Q: How does a nanobody grip a surface where an exposed phenylalanine lies among glycines, small polar side chains and acidic helices? The target is a DUF4279 domain-containing protein from Pseudomonadota.

Target sequence: MAVIGRTKATLRVSGDDLLPEDITNSLGGFPTHAQMRGEEIKTPSGKARVAKFGMWRLSATEQEPGDLDYQVSEILDQLTNNLDAWQELADNYKIDLYCGIFMESDMEGISLSPESLQKLGERNILLDLDIYGPDEAD

Starting nanobody: EVQLVESGGGLVQPGRSLTLSCAASGSTIDWKSQGWYRQAPGKQRELVAAISKYGATYADSVKGRFTISRDNAKNSIYLQMNSLRPEDTALYYCARGYVGEENKWYWGQGTQVTVSS

In silico complex, binder last:
Amino acid sequence: MAVIGRTKATLRVSGDDLLPEDITNSLGGFPTHAQMRGEEIKTPSGKARVAKFGMWRLSATEQEPGDLDYQVSEILDQLTNNLDAWQELADNYKIDLYCGIFMESDMEGISLSPESLQKLGERNILLDLDIYGPDEAD
Amino acid sequence: EVQLVESGGGLVQPGRSLTLSCAASGSTIDWKSQGWYRQAPGKQRELVAAISKYGATYADSVKGRFTISRDNAKNSIYLQMNSLRPEDTALYYCARGYVGEENKWYWGQGTQVTVSS
Repeated sequence: MAVIGRTKATLRVSGDDLLPEDITNSLGGFPTHAQMRGEEIKTPSGKARVAKFGMWRLSATEQEPGDLDYQVSEILDQLTNNLDAWQELADNYKIDLYCGIFMESDMEGISLSPESLQKLGERNILLDLDIYGPDEAD
Repeated sequence: EVQLVESGGGLVQPGRSLTLSCAASGSTIDWKSQGWYRQAPGKQRELVAAISKYGATYADSVKGRFTISRDNAKNSIYLQMNSLRPEDTALYYCARGYVGEENKWYWGQGTQVTVSS
């Protein structure tokens, strides 16, 4: 019943020697952003930076009003159901679901279904929540 | 056996447009993930654009200029490349994935895009 103003969710796989193409091949899906350690990345401002570690990210469509269950489904529906593949990745890399939760009032809640929690848990995906109150900037 | 064939590459002047096509031969497959990579000489292959039933995503360097689309009836995906720049010069690869008990990835042989005066 409680409805959060909006939510963002991004699946992240990270590691110093991570090769994004290997993650894509293992999970069967393309990232929305990826980087390799040592890669020069040009920002929109034209400045360059060097990536400090490897990263593979798949972002779900932002939901307003918030809906983490939909975002979990959106991400995982694009990726393999082979739990052995997920275990192999977890043995070598950090895997998390990074969620931005943007509240519209001081007293709101959000829920995740048992199905979403099971899917995250059996894939060794850490749930990492950043919760922003109604007066904070995005 | 599934084969991916890219076409539509060529030599064009900066500011012009090209449309790349990627057709899959063989039986119709319910592709979960489909996309375009590119590789410039001496650089690592990078993802340019990807499409799923949830929509399309793009590398920051091409956002607003490139558009990925699909035609399931023709078992094809396309990359519309507008406002081409010399830094878009690369060998462009189609990649399409079937997700099941074992993931299978298919790559085309590539089509060259050269943007030069």

A: It has to cover the ring while leaving the polar groups partnered or in water. In the starting model, the binder's Ser33, Tyr37, Leu47, Ala50, Ala95 and Trp105 surround target Phe30, while CDR2 meets the helix carrying target Glu74, Asp77 and Gln78. Numbering runs sequentially along each chain, without an antibody scheme. Every structure and outcome here is computed, not measured.

Q: The first round is S52N, in CDR2. Is it better, worse or a tie?

A: Worse, by prediction. Binder Ser52 only grazes target Gln78, and with asparagine the binder cannot be placed reliably. The larger amide may fit poorly, but there are no new contacts to confirm that. The start remains the working design.

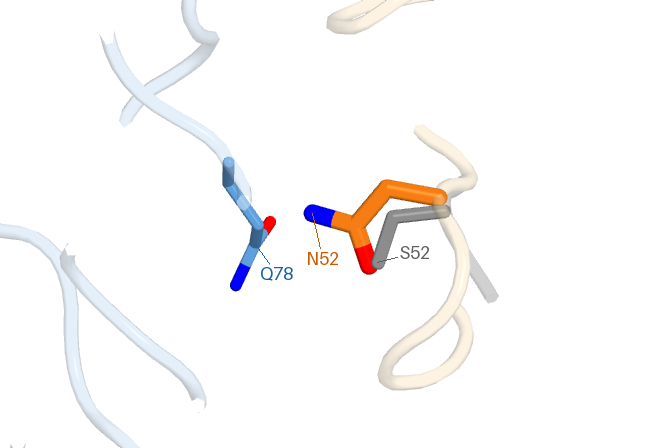
S52N laid onto the earlier pose near target Gln78, with the old side chain gray, the new one orange and target residues blue. In every panel, a dashed line is a polar contact in that particular model; some don't hold up in repeat predictions, and the text doesn't count them.

Q: With A50D/S52A, both in CDR2, does the binder become less sticky?

A: Yes, it is predicted to be far less sticky, and the pair is dropped. Binder Ala50 rested against target Phe30, with Ser52 near target Gln78, but the variant has no dependable pose. Burying a carboxylate against the ring is plausibly costly, though neither substitution can be blamed alone.

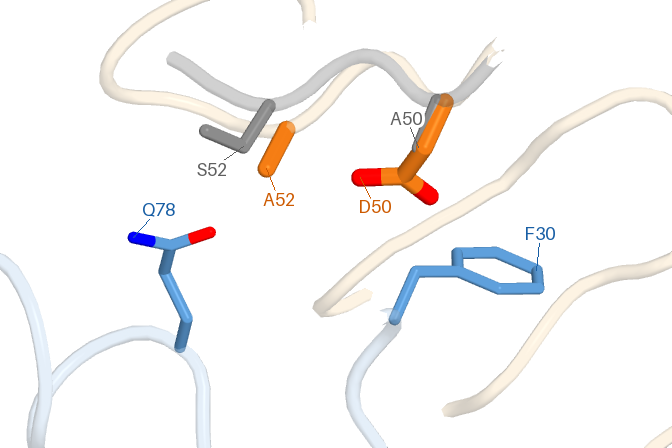
A50D/S52A laid onto the earlier pose, with target Phe30 and Gln78.

Q: Rate A50W as positive, negative or null for affinity.

A: Strongly negative in the prediction, so Ala50 stays. Again no trustworthy pose emerges. Tryptophan can pair well with phenylalanine, but the space beside target Phe30 probably suits only a small nonpolar group, which would also fit the aspartate result.

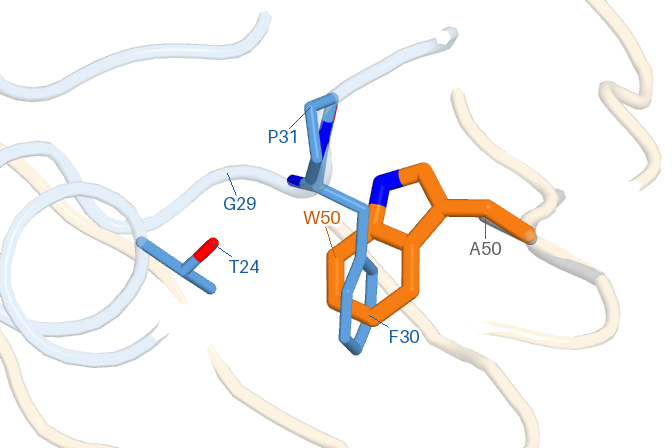
A50W laid onto the earlier pose, with target Thr24, Gly29, Phe30 and Pro31.

Q: Does W105I, in CDR3, undermine what the working design does well?

A: No, it builds on it with a large predicted gain and joins the working design. Tryptophan spread over target Thr24, Asn25, Gly28, Gly29 and Phe30 and hydrogen-bonded to the Thr24 backbone. Isoleucine keeps only the packing against Thr24, Gly28 and Phe30. Lost contacts do not explain a gain, but a compact, branched side chain may settle here more easily than a broad indole.

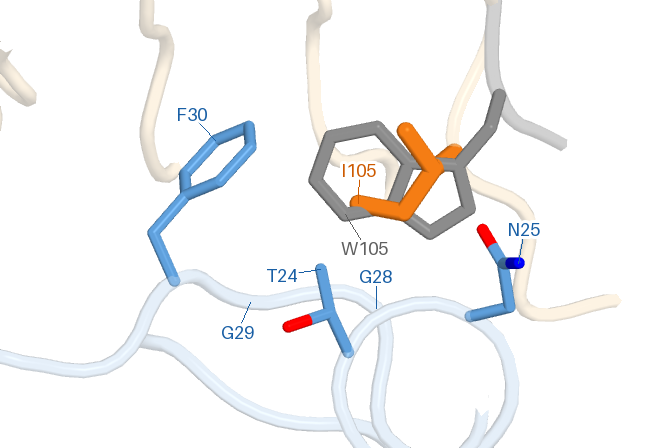
W105I with target Thr24, Asn25, Gly28, Gly29 and Phe30.

Q: Does Y54R, in CDR2, bind more tightly or more loosely than the working design?

A: Far more loosely, as modelled, so tyrosine stays. Binder Tyr54 lies against target Glu74 and Gln78 and hydrogen-bonds to Asp77, whereas the arginine variant finds no convincing pose. A positive charge looks apt for an acidic helix, yet apparently cannot replace the ring and its hydroxyl.

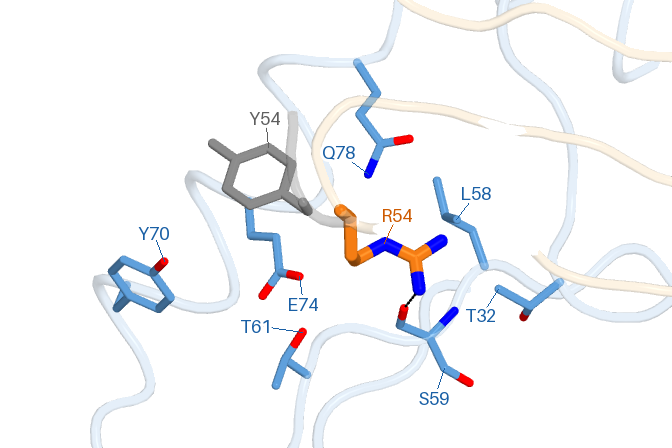
Y54R with target residues including Thr61, Tyr70, Glu74 and Gln78.

Q: How would you tag G97E, in CDR3: better, worse or tie?

A: Far worse, by prediction, and it is set aside. Binder Gly97 just brushes target Gly28 and Phe30, and the glutamate variant cannot be positioned with confidence. Having no side chain probably lets the loop approach where a long, charged one would crowd the ring.

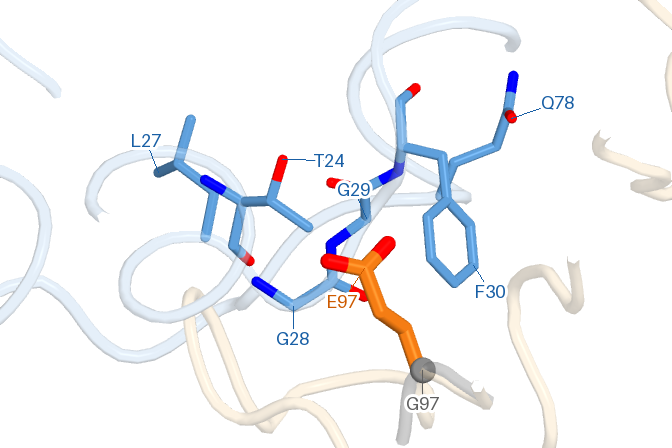
G97E laid onto the earlier pose, with target residues including Gly28, Gly29 and Phe30.

Q: Does S52D/G100S, spanning CDR2 and CDR3, make the binder less sticky?

A: Yes, much less in the prediction, so neither is kept. Binder Ser52 lightly touched target Gln78, and binder Gly100 skimmed target Thr80, Asn81 and Asn82. The variant's pose is uncertain. The acidic helix might repel aspartate, or serine might hinder a turn that glycine allows, but this round cannot separate the two.

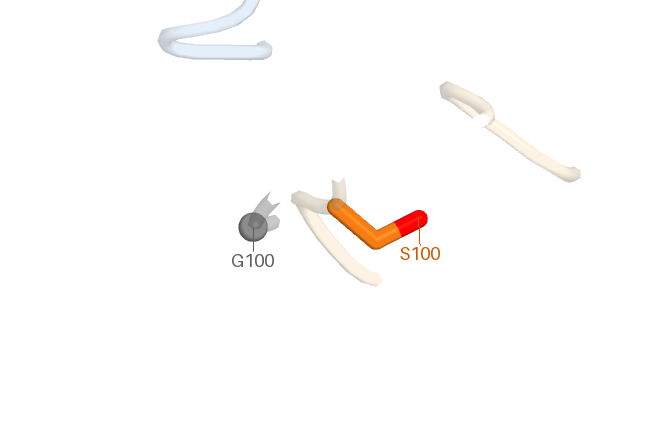
G100S laid onto the earlier pose, with no target residue close enough to draw.

Q: Is Y54G positive, negative or null for affinity?

A: Most likely strongly negative, as computed, and it is discarded. Glycine makes backbone hydrogen bonds to target Thr61 and Glu74, but gives up tyrosine's packing on the helix and its bond to target Asp77. Binder Trp107 also loses target Glu21. The new bonds seem poor compensation for the missing side chain.

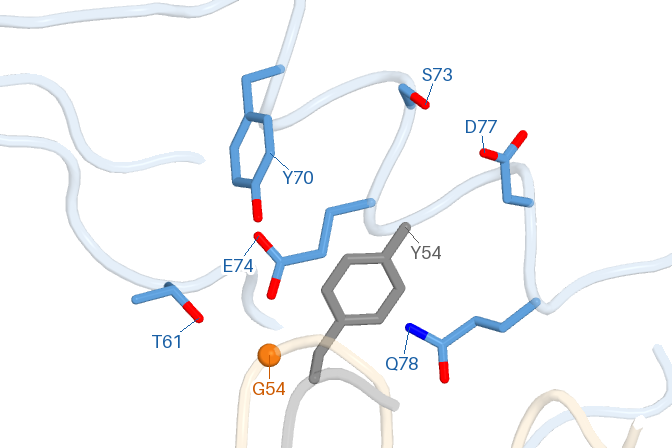
Y54G with target residues including Thr61, Glu74, Asp77 and Gln78.

Q: Does I105S undermine the working design?

A: Yes, predicted binding weakens, so Ile105 stays. Serine still touches target Phe30 but loses Thr24 and Gly28. The pose shifts too, parting binder Gln44, Leu47 and Tyr54 from target Met36, Pro31 and Gln78, respectively. Taken with tryptophan, this suggests the position needs a medium-sized hydrophobic group.

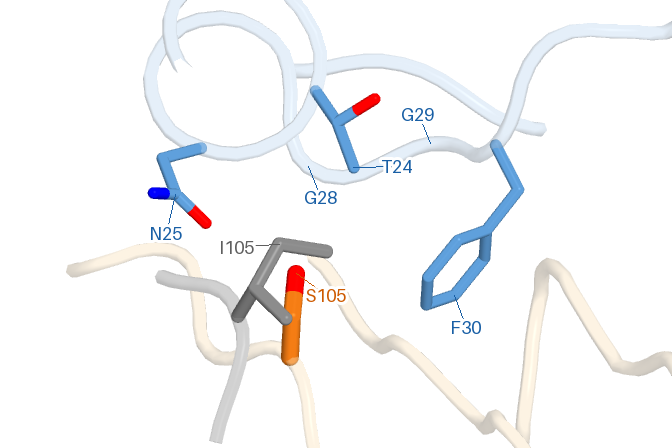
I105S with target Thr24, Asn25, Gly28, Gly29 and Phe30.

Q: Would Y54F bind more tightly or more loosely?

A: Far more loosely, the prediction says, and it is not kept. Phenylalanine packs against target Tyr70, Ser73, Glu74 and Asp77, while binder Ser52 takes up the contact with target Gln78. The ring thus still finds partners, but the hydrogen bond to Asp77 is gone. Since only the hydroxyl is removed, that bond probably matters a great deal.

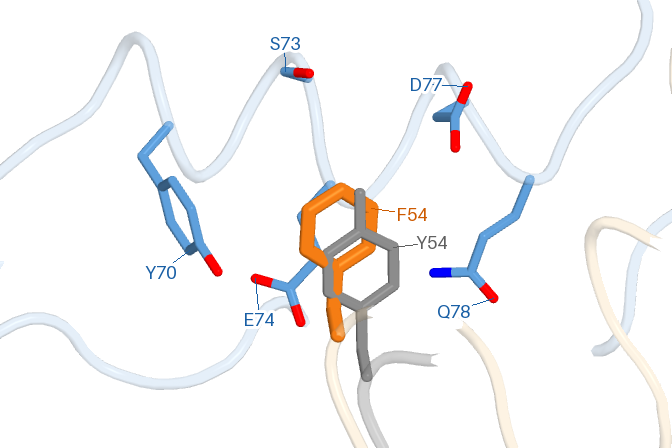
Y54F with target Tyr70, Ser73, Glu74, Asp77 and Gln78.

Q: Is N103P, in CDR3, better, worse or a tie?

A: Far better, as computed, and it joins W105I in the working design. Asparagine touched and hydrogen-bonded to target Thr80. Proline gives up the bond and nestles against target Ser26 and Thr80. Binder Val99 gains contact with target Gly28, and binder Ile105 with target Asn25, although binder Lys53 loses its salt bridge to target Asp77. Proline's restricted backbone may hold the loop in a shape that packs well.

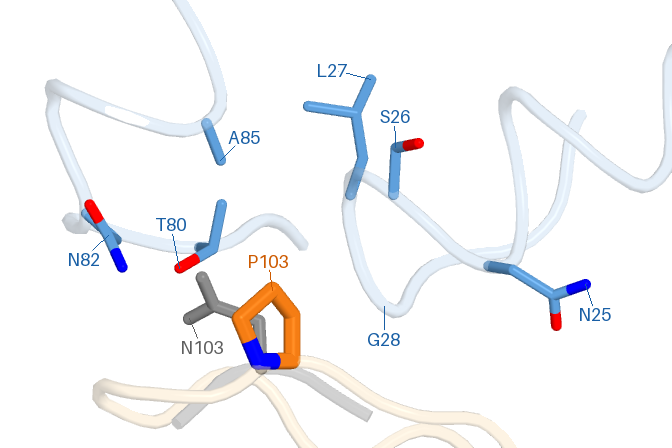
N103P with target residues including Asn25, Ser26, Gly28 and Thr80.

Q: With Y54N, does the binder lose stickiness?

A: Yes, the predicted loss is large, so Tyr54 remains. Tyrosine covered target Glu74, Asp77 and Gln78 and bonded to Asp77, while asparagine touches only Glu74. Binder Lys32 also loses its salt bridge to Asp77. An amide can donate a hydrogen bond, but this one seems too short to stand in for the phenol.

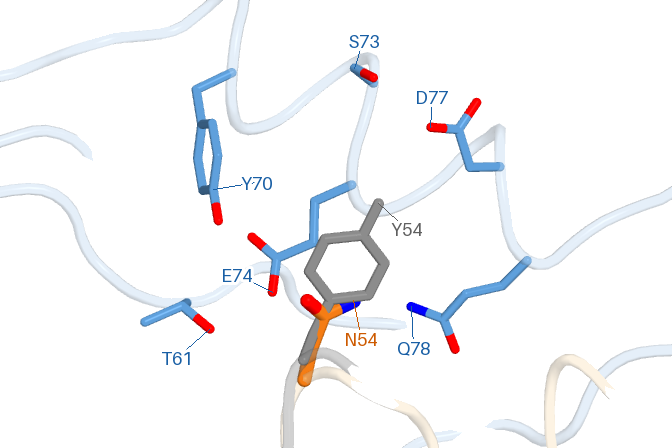
Y54N with target residues including Glu74, Asp77 and Gln78.

Q: How does V99T, in CDR3, rate for affinity: positive, negative or null?

A: Null, most likely: predicted binding is about the same, and valine stays. Threonine has a similar shape and preserves the contacts with target Gly28 and Leu79. It adds packing and a backbone hydrogen bond to target Thr80, and binder Lys53 regains its bridge to target Asp77. The cost of partly burying a hydroxyl may cancel those additions.

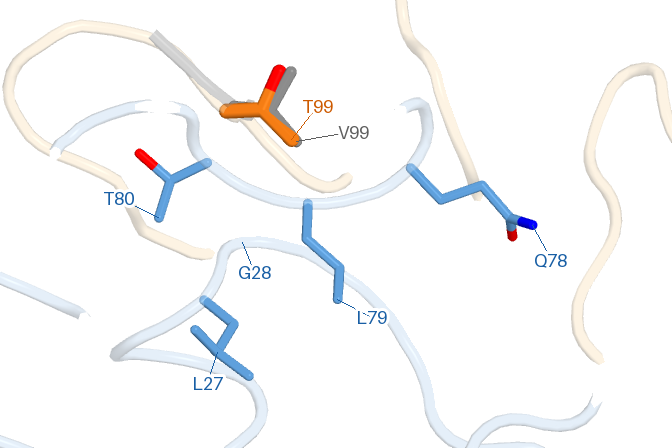
V99T with target Leu27, Gly28, Gln78, Leu79 and Thr80.

Q: Does W31F/Q34S, in CDR1, undermine what the working design does well?

A: No, it is predicted to build on it, and both substitutions are carried forward. Neither ring at binder position 31 touches the target steadily, and position 34 only grazes target Phe30 before and after. Binder Ala50 even loses its packing on Phe30. The contacts do not explain the gain, and neither substitution can take sole credit.

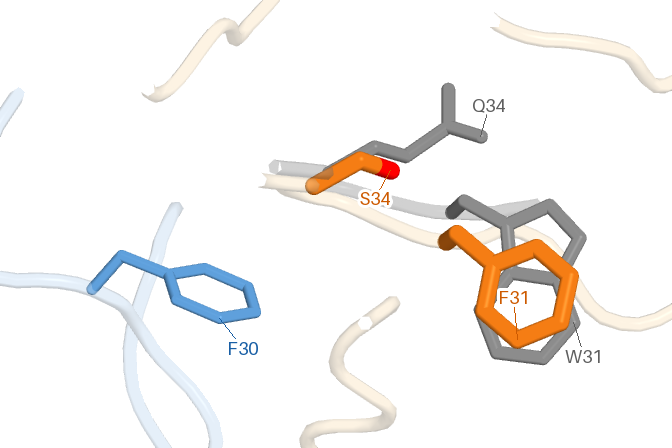
W31F/Q34S with target Phe30.

Q: Does P103D hold the target more tightly or more loosely?

A: More loosely, as modelled, so proline stays. Aspartate touches and hydrogen-bonds to target Thr80 but loses Ser26. Binder Val99 and Ile105 come away from target Gly28 and Asn25, and binder Glu101 loses its backbone bond to target Asn82. Binder Ala50 regains target Phe30 and binder Trp107 bonds to target Asn25, without making up the difference. As with asparagine, a bond to Thr80 seems worth less than the loop packing that proline supports.

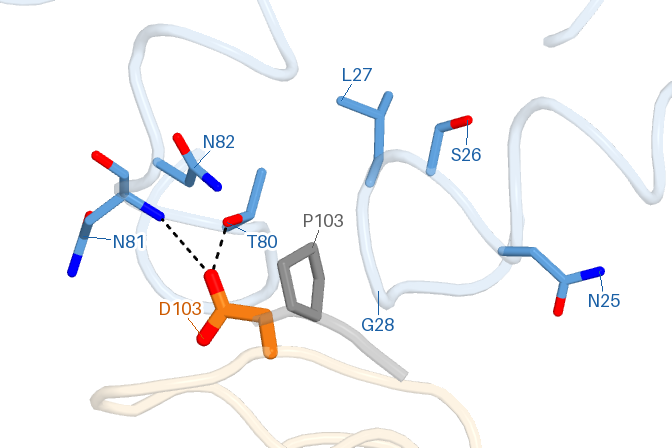
P103D with target residues including Asn25, Ser26, Gly28, Thr80 and Asn82.

Q: Which design is best overall?

A: The one carrying W31F/Q34S/N103P/W105I. It is predicted to bind far better than the start, with a confidently modelled interface.

Final sequence: EVQLVESGGGLVQPGRSLTLSCAASGSTIDFKSSGWYRQAPGKQRELVAAISKYGATYADSVKGRFTISRDNAKNSIYLQMNSLRPEDTALYYCARGYVGEEPKIYWGQGTQVTVSS

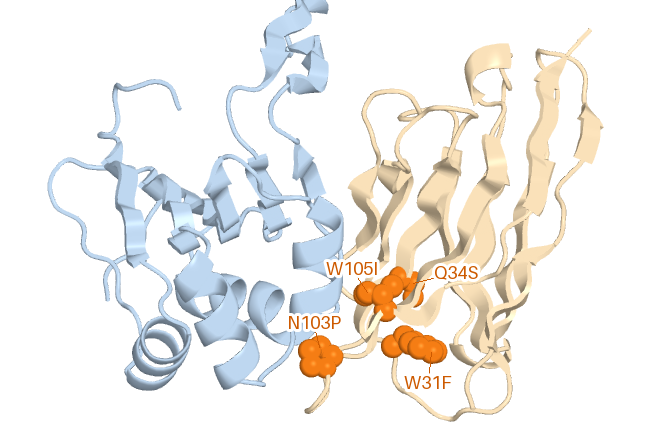
The whole final complex, with the target pale blue, the binder pale orange and side chains that differ from the start as orange spheres.

Q: What does this target want from a binder?

A: The predictions favor a close, uncharged enclosure for target Phe30, formed by binder Ser33, Tyr37, Leu47, Ala95 and Ile105. At 105, a medium-sized hydrophobic side chain does better than a bulky ring or a small polar group. Nearby, they favor keeping binder Ala50 and Gly97 small and free of charge.

On the acidic helix they favor tyrosine at binder position 54, whose ring packs while its hydroxyl bonds to target Asp77, and serine over asparagine at 52. In CDR3 they favor proline at 103 against target Ser26 and Thr80, and accept valine or threonine at 99. Phe31 and Ser34 in CDR1 are supported only as a pair. Backbone bonds from binder Gly100 and Glu101 to target Thr80 and Asn82, and a salt bridge from binder Arg45 to target Glu21, add polar contacts whose individual worth is untested.

The predictions argue against crowding Phe30, replacing Tyr54, or trading CDR3 packing for an extra hydrogen bond.